# Editing a minibinder against integrase

The target was an integrase, or possibly a single domain of one, and the binder was a helical miniprotein of 69 residues.

Target sequence: MAKSKMFLGHKNKTQWNVSLWINNDESLYRLAQDFIAANTNRNDAARHMMLFLEQTGQDKTPDGFKYSTTAIRAAMVGM

Starting binder sequence: SDEEIVREIFKLLAELMQLLETGASADAIRDVLDEIQDEFDKIEDPEDSLTKTAKALYDTLRKRFEAMQ

A model of the two together, with the target as the first chain:
């Protein structure tokens, strides 16, 4: 397990790619903001957004990286 | 279970978002809003955090639609 390697300033490729899409796609950015506003903490916001994406058939970025709760939470930092 | 109900609500919310983005008829949008409300009527614990998230999303989208009328 390569825990010490950073990819473009992110913990791994999945966190890099999920952050890229959430922060640069208008629909995903708005969706993330809606989940942040609907929850009292980032962990719940990310878990609920992951469930939404999974239930709606959007479980991966267009580049094929999974929208995990951990990756979504990391993308939500500073939003 | 409430989680299964909320998962169905999430599908309907995604459909509602698509209808709003593509400029669907008010009747089509109202039908989906009604379906979502019918699902909320099945909820046993409205204070659950997942359920409250779904309700907040629903209220946000309903208000966006009402502002367009």
């Amino acid at each position: 397990m390569a825990k010490s390697k950073m990819f473009l300033g992110h913990k791994n490729k999945t966190q890099w790619n999920v952050s890229l899409w959430i922060n640069n796609d208008e629909s995903l950015y708005r969706l993330a903001q809606d989940f942040i506003a609907a929850n009292t903490n980032r962990n719940d916001a990310a878990r609920h957004m992951m469930l939404f994406l999974e239930q709606t058939g959007q479980d991966k970025t267009p580049d094929g990286f999974k929208y995990s709760t951990t990756a979504i939470r990391a993308a939500m930092v500073g939003m | 279970s409430d989680e299964e109900i909320v998962r169905e609500i999430f599908k309907l919310l995604a459909e509602l978002m698509q209808l709003l983005e593509t400029g669907a008829s008010a009747d089509a949008i109202r039908d989906v809003l009604d379906e979502i409300q019918d699902e909320f009527d099945k909820i046993e614990d409205p204070e659950d955090s997942l359920t409250k998230t779904a309700k907040a999303l629903y209220d946000t989208l309903r208000k966006r639609f009402e502002a367009m009328q």

The site on the target was mostly helical. It included the hydrophobic side chains of Leu31, Phe35, Ala38, Leu51 and Phe52, the polar Asn39, His48 and Gln55, and the charged Arg30 and Asp34. The binder faced it with helices 1 and 3.

At each step, a script chose edits and applied them to the incumbent, the best design so far. Nothing was measured in a lab: all structures and effects on binding were computed predictions.

## Step 1: F10Y and T53V

With F10Y and T53V, predicted binding fell sharply, and the binder could no longer be placed reliably. Its Phe10, on helix 1, had rested against the target's Leu51 and Phe52, while its Thr53, on helix 3, had hydrogen-bonded to the target's Asn39 and His48. Valine has threonine's shape without the hydroxyl, so losing those bonds was a plausible cause, though the tyrosine could have contributed.

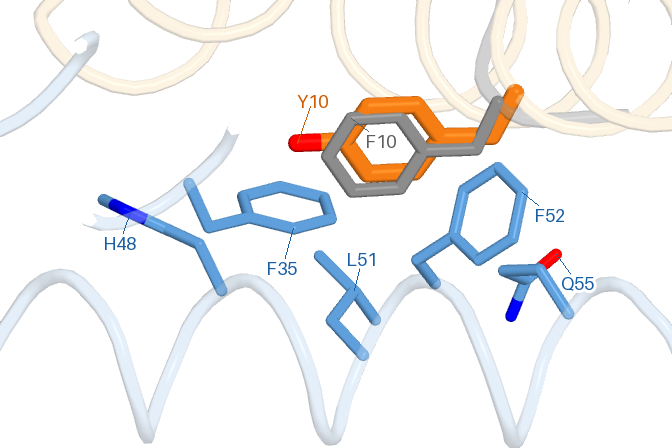
F10Y near target Phe35, Leu51 and Phe52, with the old side chain in gray, the new one in orange and target residues in blue. Dashes in these pictures mark polar contacts in a single prediction; the description keeps to bonds found in a majority of the models.

## Step 2: R7S and T53Q

The predicted verdict on R7S and T53Q was much weaker binding, with no dependable structure for the complex. Arg7, on binder helix 1, had formed a salt bridge with target Glu54 and a hydrogen bond with target Gln55. Serine was probably too short to reach them. Glutamine at binder position 53 could still hydrogen-bond in principle, but may have been too long for threonine's place.

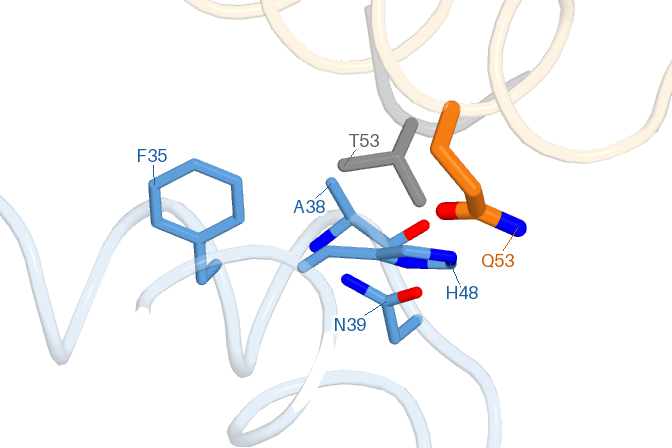
T53Q beside target Phe35, Ala38, Asn39 and His48.

## Step 3: E21K and A56L

When E21K and A56L were applied, modelled binding went down. Glu21, on binder helix 1, had paired with target Arg30, whereas the positively charged lysine only grazed target Ser27. On helix 3, the binder's new Leu56 touched target Ala38 just as alanine had. The variant thus gave up a salt bridge and added bulk that found no new partner, and either could have hurt.

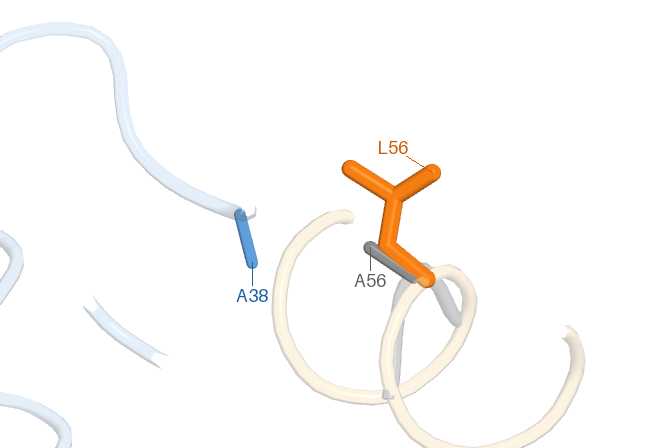
A56L next to target Ala38.

## Step 4: L50V and L57H

L50V and L57H brought a steep drop in predicted binding and left the binder's placement uncertain. Both leucines belonged to binder helix 3, where Leu50 had lain against target His48 and Leu51, and Leu57 against target Asp34 and Phe35. Shortening one and making the other polar probably undermined the packing of that helix against the target.

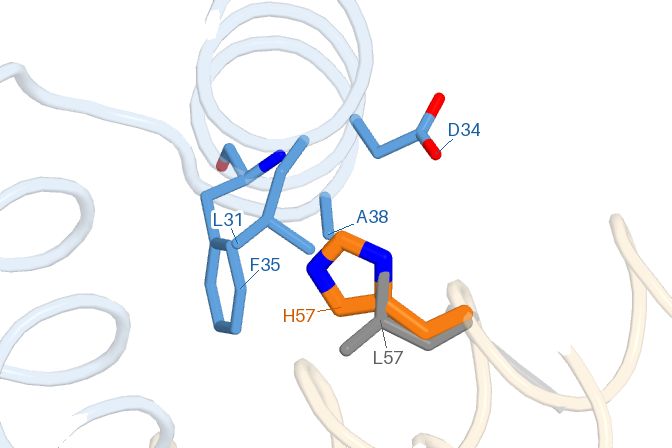
L57H overlaid on the incumbent's pose, with target Leu31, Asp34, Phe35 and Ala38.

## Step 5: L50I and A56L

For L50I and A56L, the computed verdict was far worse binding, and no trustworthy arrangement emerged. Isoleucine is as large as leucine but branches nearer the backbone, which may have spoiled the fit against target His48 and Leu51. A56L, facing target Ala38, had accompanied a milder loss in step 3. That cast suspicion on L50I without isolating it.

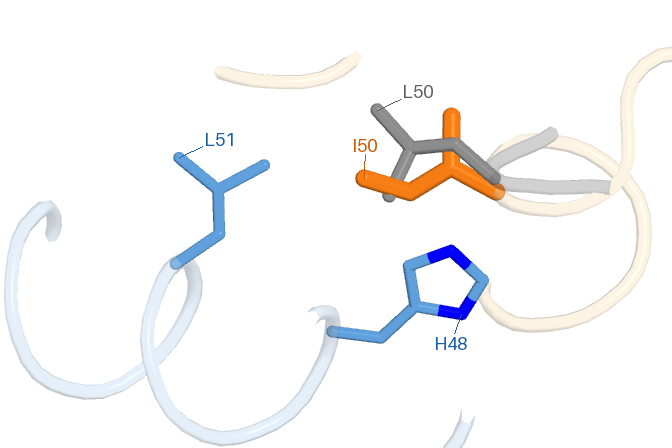
L50I beside target His48 and Leu51.

## Step 6: L50K and L57V

Once L50K and L57V were made, expected binding plunged, and the complex could not be modelled with confidence. Lysine brought a charge to where binder Leu50 had met the target's hydrophobic Leu51. Valine shortened the side chain that had reached target Asp34 and Phe35. As in step 4, poorer packing along helix 3 seemed a likely explanation.

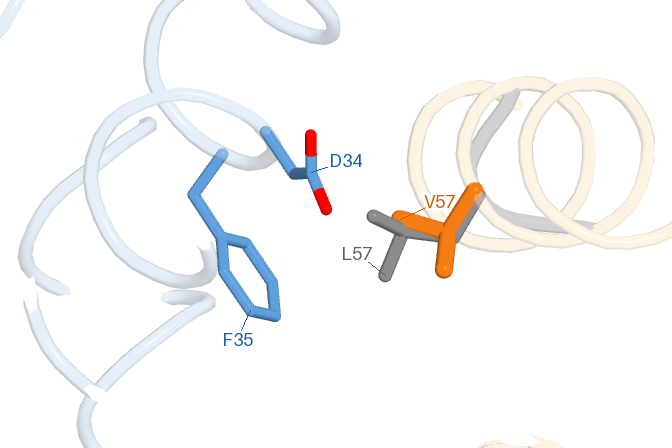
L57V overlaid on the incumbent's pose, with target Asp34 and Phe35.

## Step 7: M17V and E21H

Predicted binding went far down with M17V and E21H. The long, flexible Met17 on binder helix 1 had reached target Leu31 and Phe52, but valine kept no lasting contact. Neither did binder His21, so the salt bridge to target Arg30 disappeared too. Binder Thr53 picked up a contact with target Ala38, apparently too little to compensate.

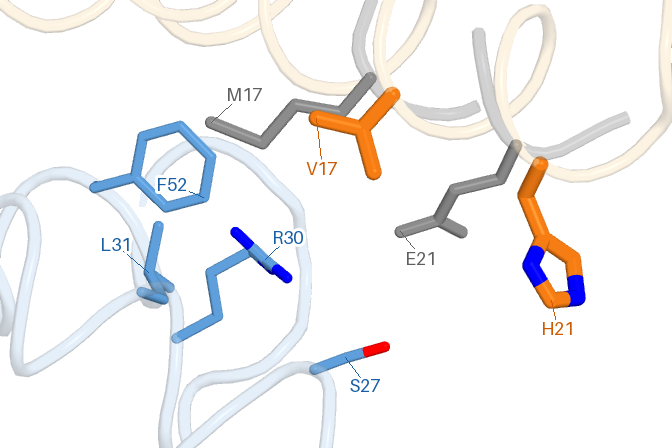
M17V and E21H with target Ser27, Arg30, Leu31 and Phe52.

## Step 8: F10Y and L50V

The verdict on F10Y with L50V was a large loss in modelled binding. Binder Tyr10 kept target Leu51 and Phe52 and added Gln55, but the shorter Val50 held only target Leu51 and let go of His48. Elsewhere, the binder's Arg7 and Lys11 lost their links to target Glu54 and Gln55, respectively. These losses seemed to outweigh a new hydrogen bond from binder Glu21 to target Ser27.

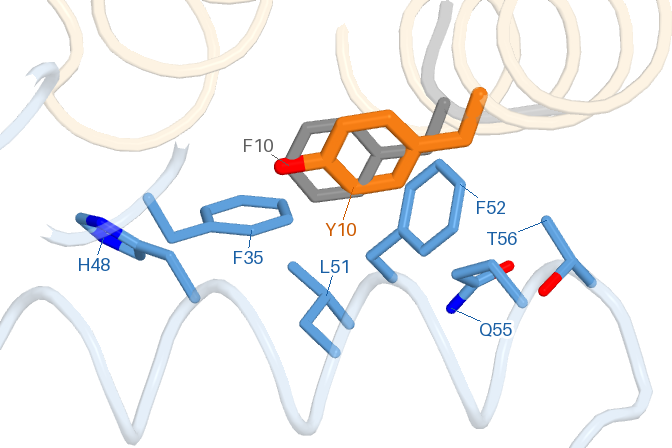
F10Y among target Phe35, Leu51, Phe52 and Gln55.

## Step 9: E21Y and R64E

When E21Y and R64E were applied, predicted binding stayed about flat. Arg64, on binder helix 3, had paired with target Asp34 while sitting near the like charge of target Arg30. Glutamate there paired with Arg30 instead, while binder Tyr21 made no steady contact. Giving Arg30 a new partner and easing the repulsion may have offset the lost salt bridges. The edits were not kept.

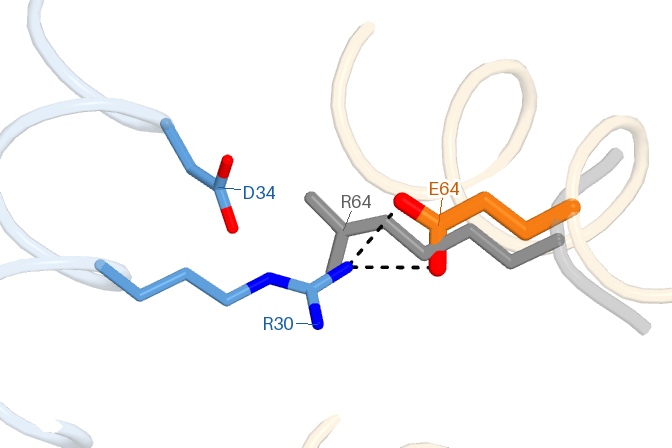
R64E with target Arg30 and Asp34.

## Step 10: F10Y and M17W

With F10Y and M17W, computed binding stayed roughly where it was. Binder Trp17 retained target Leu31 and Phe52 and also reached Thr56, suggesting room for a large hydrophobic group. The binder's Ala14, Glu21 and Arg64 gained contacts as well. However, its Tyr10 lost target Leu51, and its Arg7 lost target Glu54 and Gln55. Gains and losses appeared to cancel, and the incumbent stood.

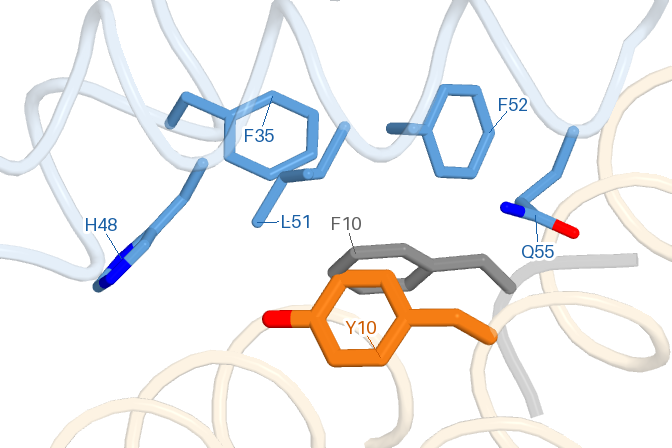
F10Y near target His48, Leu51 and Phe52.

## Step 11: R7L and F10Y

The predicted verdict for R7L and F10Y was weaker binding. Binder Leu7 still leaned on target Gln55 but could form neither arginine's salt bridge nor its hydrogen bond. The binder's Tyr10 added target Phe35 and its Arg64 settled against target Arg30, while its Leu50 slipped off target Leu51. These mixed changes did not show which edit was responsible.

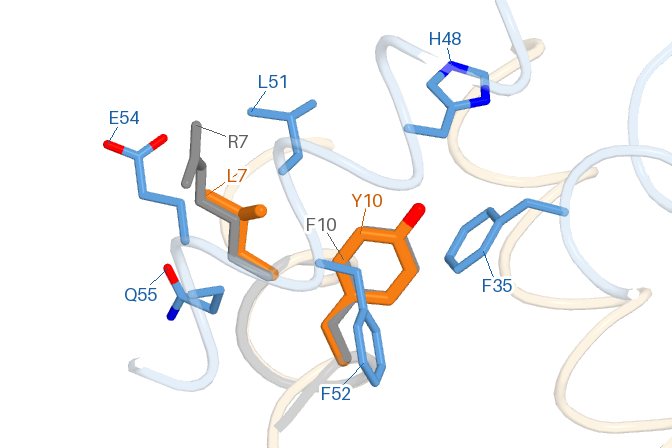
F10Y and R7L with target Phe35, Leu51, Phe52, Glu54 and Gln55.

## Step 12: S49L and L50Q

Applying S49L and L50Q sent expected binding far down and left no credible bound structure. Ser49, on binder helix 3, had only brushed the target's Asn39, Asp44, Arg47 and His48, polar company for a leucine. Glutamine, meanwhile, put an amide where binder Leu50 had met target Leu51. Each edit may have mismatched its surroundings.

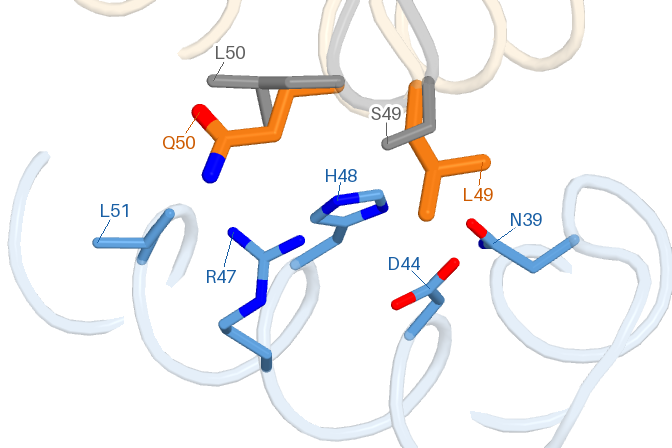
S49L and L50Q overlaid on the incumbent's pose, with target Asn39, Asp44, Arg47, His48 and Leu51.

## Step 13: A56I and L57V

Modelled binding dropped heavily with A56I and L57V, and the binder's position became unclear. The edits added bulk opposite target Ala38 and removed it opposite target Phe35. Both new side chains were hydrophobic, so the trouble probably lay in shape: helices pack closely when the bumps on one match the hollows on the other.

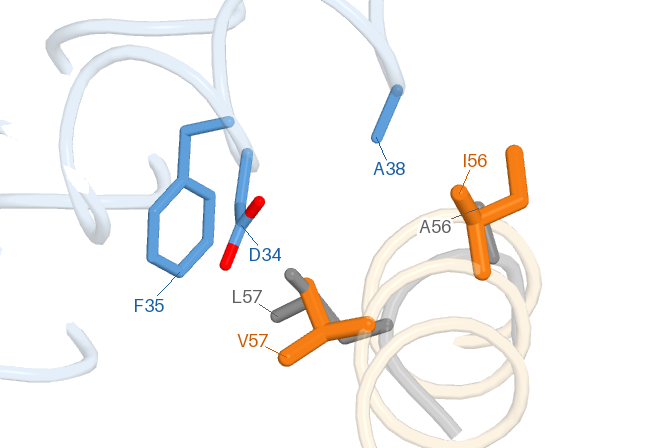
L57V and A56I with target Asp34, Phe35 and Ala38.

## Step 14: R7Q and F10S

For R7Q and F10S, the verdict was far weaker predicted binding, without a reliable complex to inspect. Serine removed the binder's aromatic ring from target Leu51 and Phe52, and glutamine removed the charge that had paired with target Glu54. Losing so much hydrophobic surface was a plausible cause, although the edits were not tested separately.

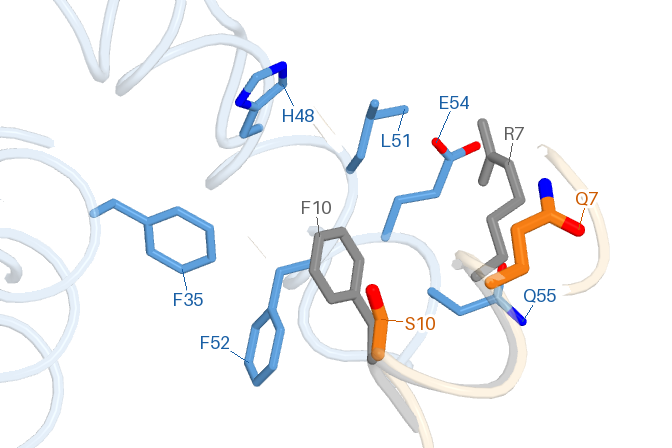
F10S and R7Q overlaid on the incumbent's pose, with target Leu51, Phe52, Glu54 and Gln55.

## Step 15: F10I and R64K

When F10I and R64K were introduced, computed binding fell steeply, and the docking was again uncertain. Lysine preserved the positive charge that had faced target Asp34, and isoleucine preserved hydrophobic character opposite target Leu51 and Phe52. Broad chemical similarity was evidently not enough. The binder may have needed a flat ring at position 10, though lysine could also have been a poor substitute for arginine.

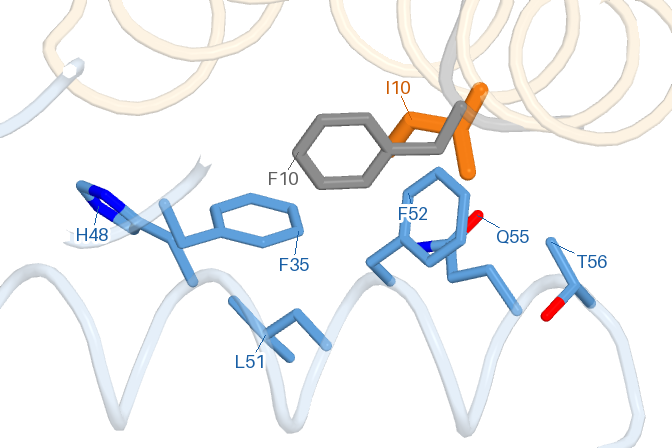
F10I among target Phe35, His48, Leu51 and Phe52.

## Step 16: R7V and L50Y

R7V and L50Y lowered predicted binding by a wide margin. Binder Val7 touched target Gln55 without arginine's polar bonds, and binder Lys11 lost its contact with that residue. The binder's Tyr50 still met target His48 and Leu51. Its larger ring may have fitted awkwardly, but the contacts alone did not explain the size of the loss.

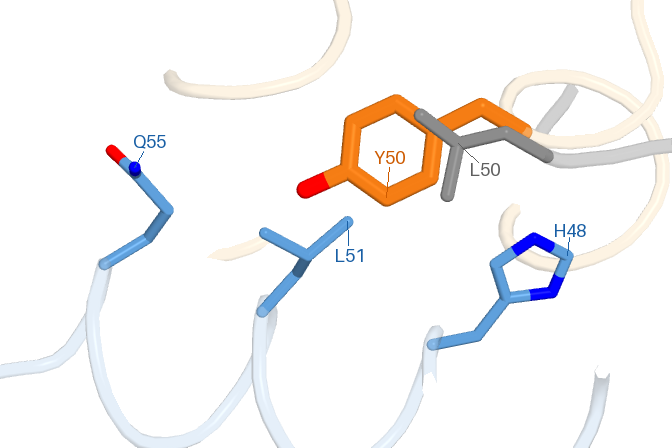
L50Y beside target His48, Leu51 and Gln55.

## Step 17: R7L and L57I

The predicted verdict on R7L and L57I was improved binding. Binder Leu7 stayed against target Gln55, giving up the hydrogen bond to it and the salt bridge to target Glu54. Binder Ile57 left target Asp34 but kept Phe35, which binder Phe10 now reached too. Snugger packing around Phe35 may have explained the gain. R7L had been part of a loss in step 11, so its partner seemed to matter. This variant replaced the starting design as the incumbent, and both edits were carried forward.

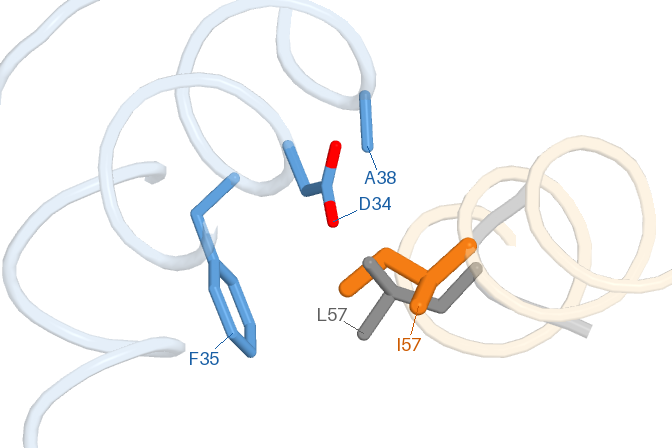
L57I with target Asp34, Phe35 and Ala38.

## Step 18: F10Y and L50V

When F10Y and L50V were applied to the new incumbent, modelled binding went sharply down. As in step 8, binder Val50 lost target His48. Binder Tyr10 traded target Phe35 for Gln55, while the binder's Lys11 and Thr53 stopped resting against target Gln55 and Asn39, respectively. The repeat suggested that valine could not fill leucine's place, at least alongside Tyr10.

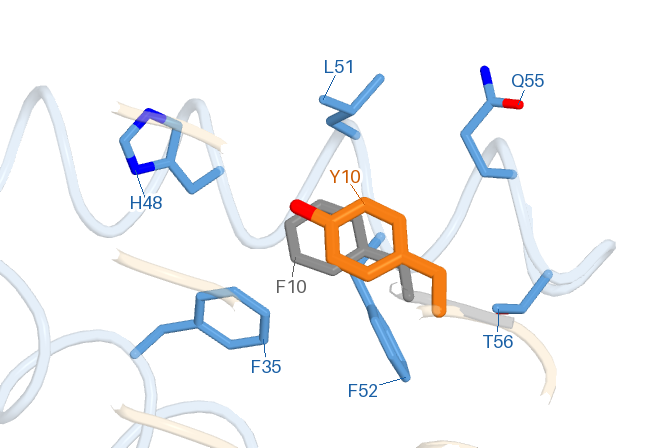
F10Y among target Phe35, His48, Leu51, Phe52 and Gln55.

## Step 19: F10Y and T53S

With F10Y and T53S, predicted binding went up. Binder Tyr10 kept target Phe35, Leu51 and Phe52 and added Gln55, although binder Leu50 lost target Leu51. Binder Ser53 no longer pressed against target Phe35 or Asn39, yet preserved the hydrogen bonds to Asn39 and His48. Serine keeps threonine's hydroxyl and drops its methyl, which may have let the interface settle around the tyrosine. Neither edit could be credited alone, and both joined the incumbent.

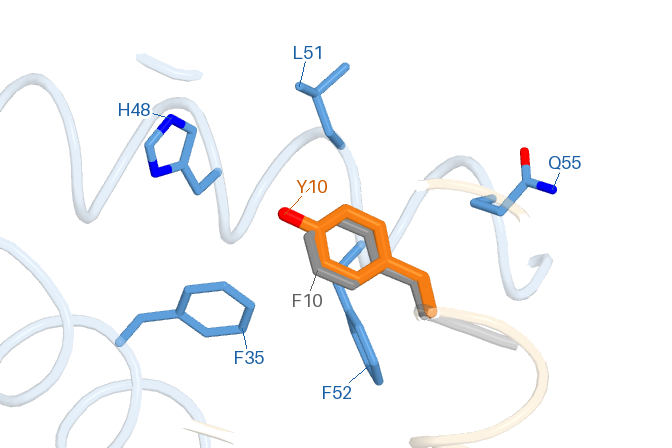
F10Y with target Phe35, Leu51, Phe52 and Gln55.

## What the predictions favored

The best design came from step 19 and carried R7L, F10Y, T53S and L57I. It was predicted to bind far better than the start, with a confidently modelled interface.

Final binder sequence: SDEEIVLEIYKLLAELMQLLETGASADAIRDVLDEIQDEFDKIEDPEDSLTKSAKAIYDTLRKRFEAMQ

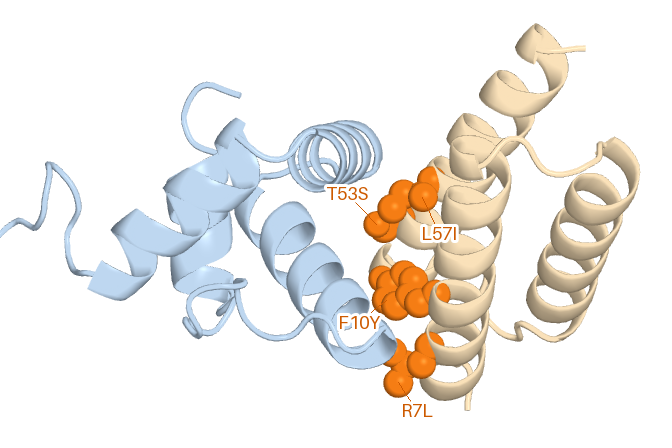
The final complex, with the target in pale blue, the binder in pale orange and the side chains changed by R7L, F10Y, T53S and L57I as orange spheres.

Because the edits came in pairs, preferences at single positions were inferences. On binder helix 1, the predictions favored an aromatic ring at position 10 against target Phe35, Leu51 and Phe52, although tyrosine featured in a gain only alongside Ser53. Position 17 appeared to need a hydrophobic side chain long enough to reach target Leu31 and Phe52, such as methionine or tryptophan. The binder's Lys11 and Ala14 also made contact but were never varied.

On binder helix 3, the predictions favored leucine at 50 against target His48, a small hydroxyl-bearing residue at 53 to bond with target Asn39 and His48, alanine at 56 opposite target Ala38, and isoleucine or leucine at 57 against target Phe35. Salt bridges looked more negotiable, since the final binder kept the one from its Arg64 to target Asp34 but had none from positions 7 or 21.

The binder changes to avoid, on this evidence, were serine or isoleucine at 10, valine at 17, any of the tested replacements for Leu50, valine or glutamine at 53, extra bulk at 56, and valine or histidine at 57. Overall, the predictions favored a closely fitted hydrophobic face around the target's Phe35 and Phe52, with a small hydrogen-bonding anchor beside it.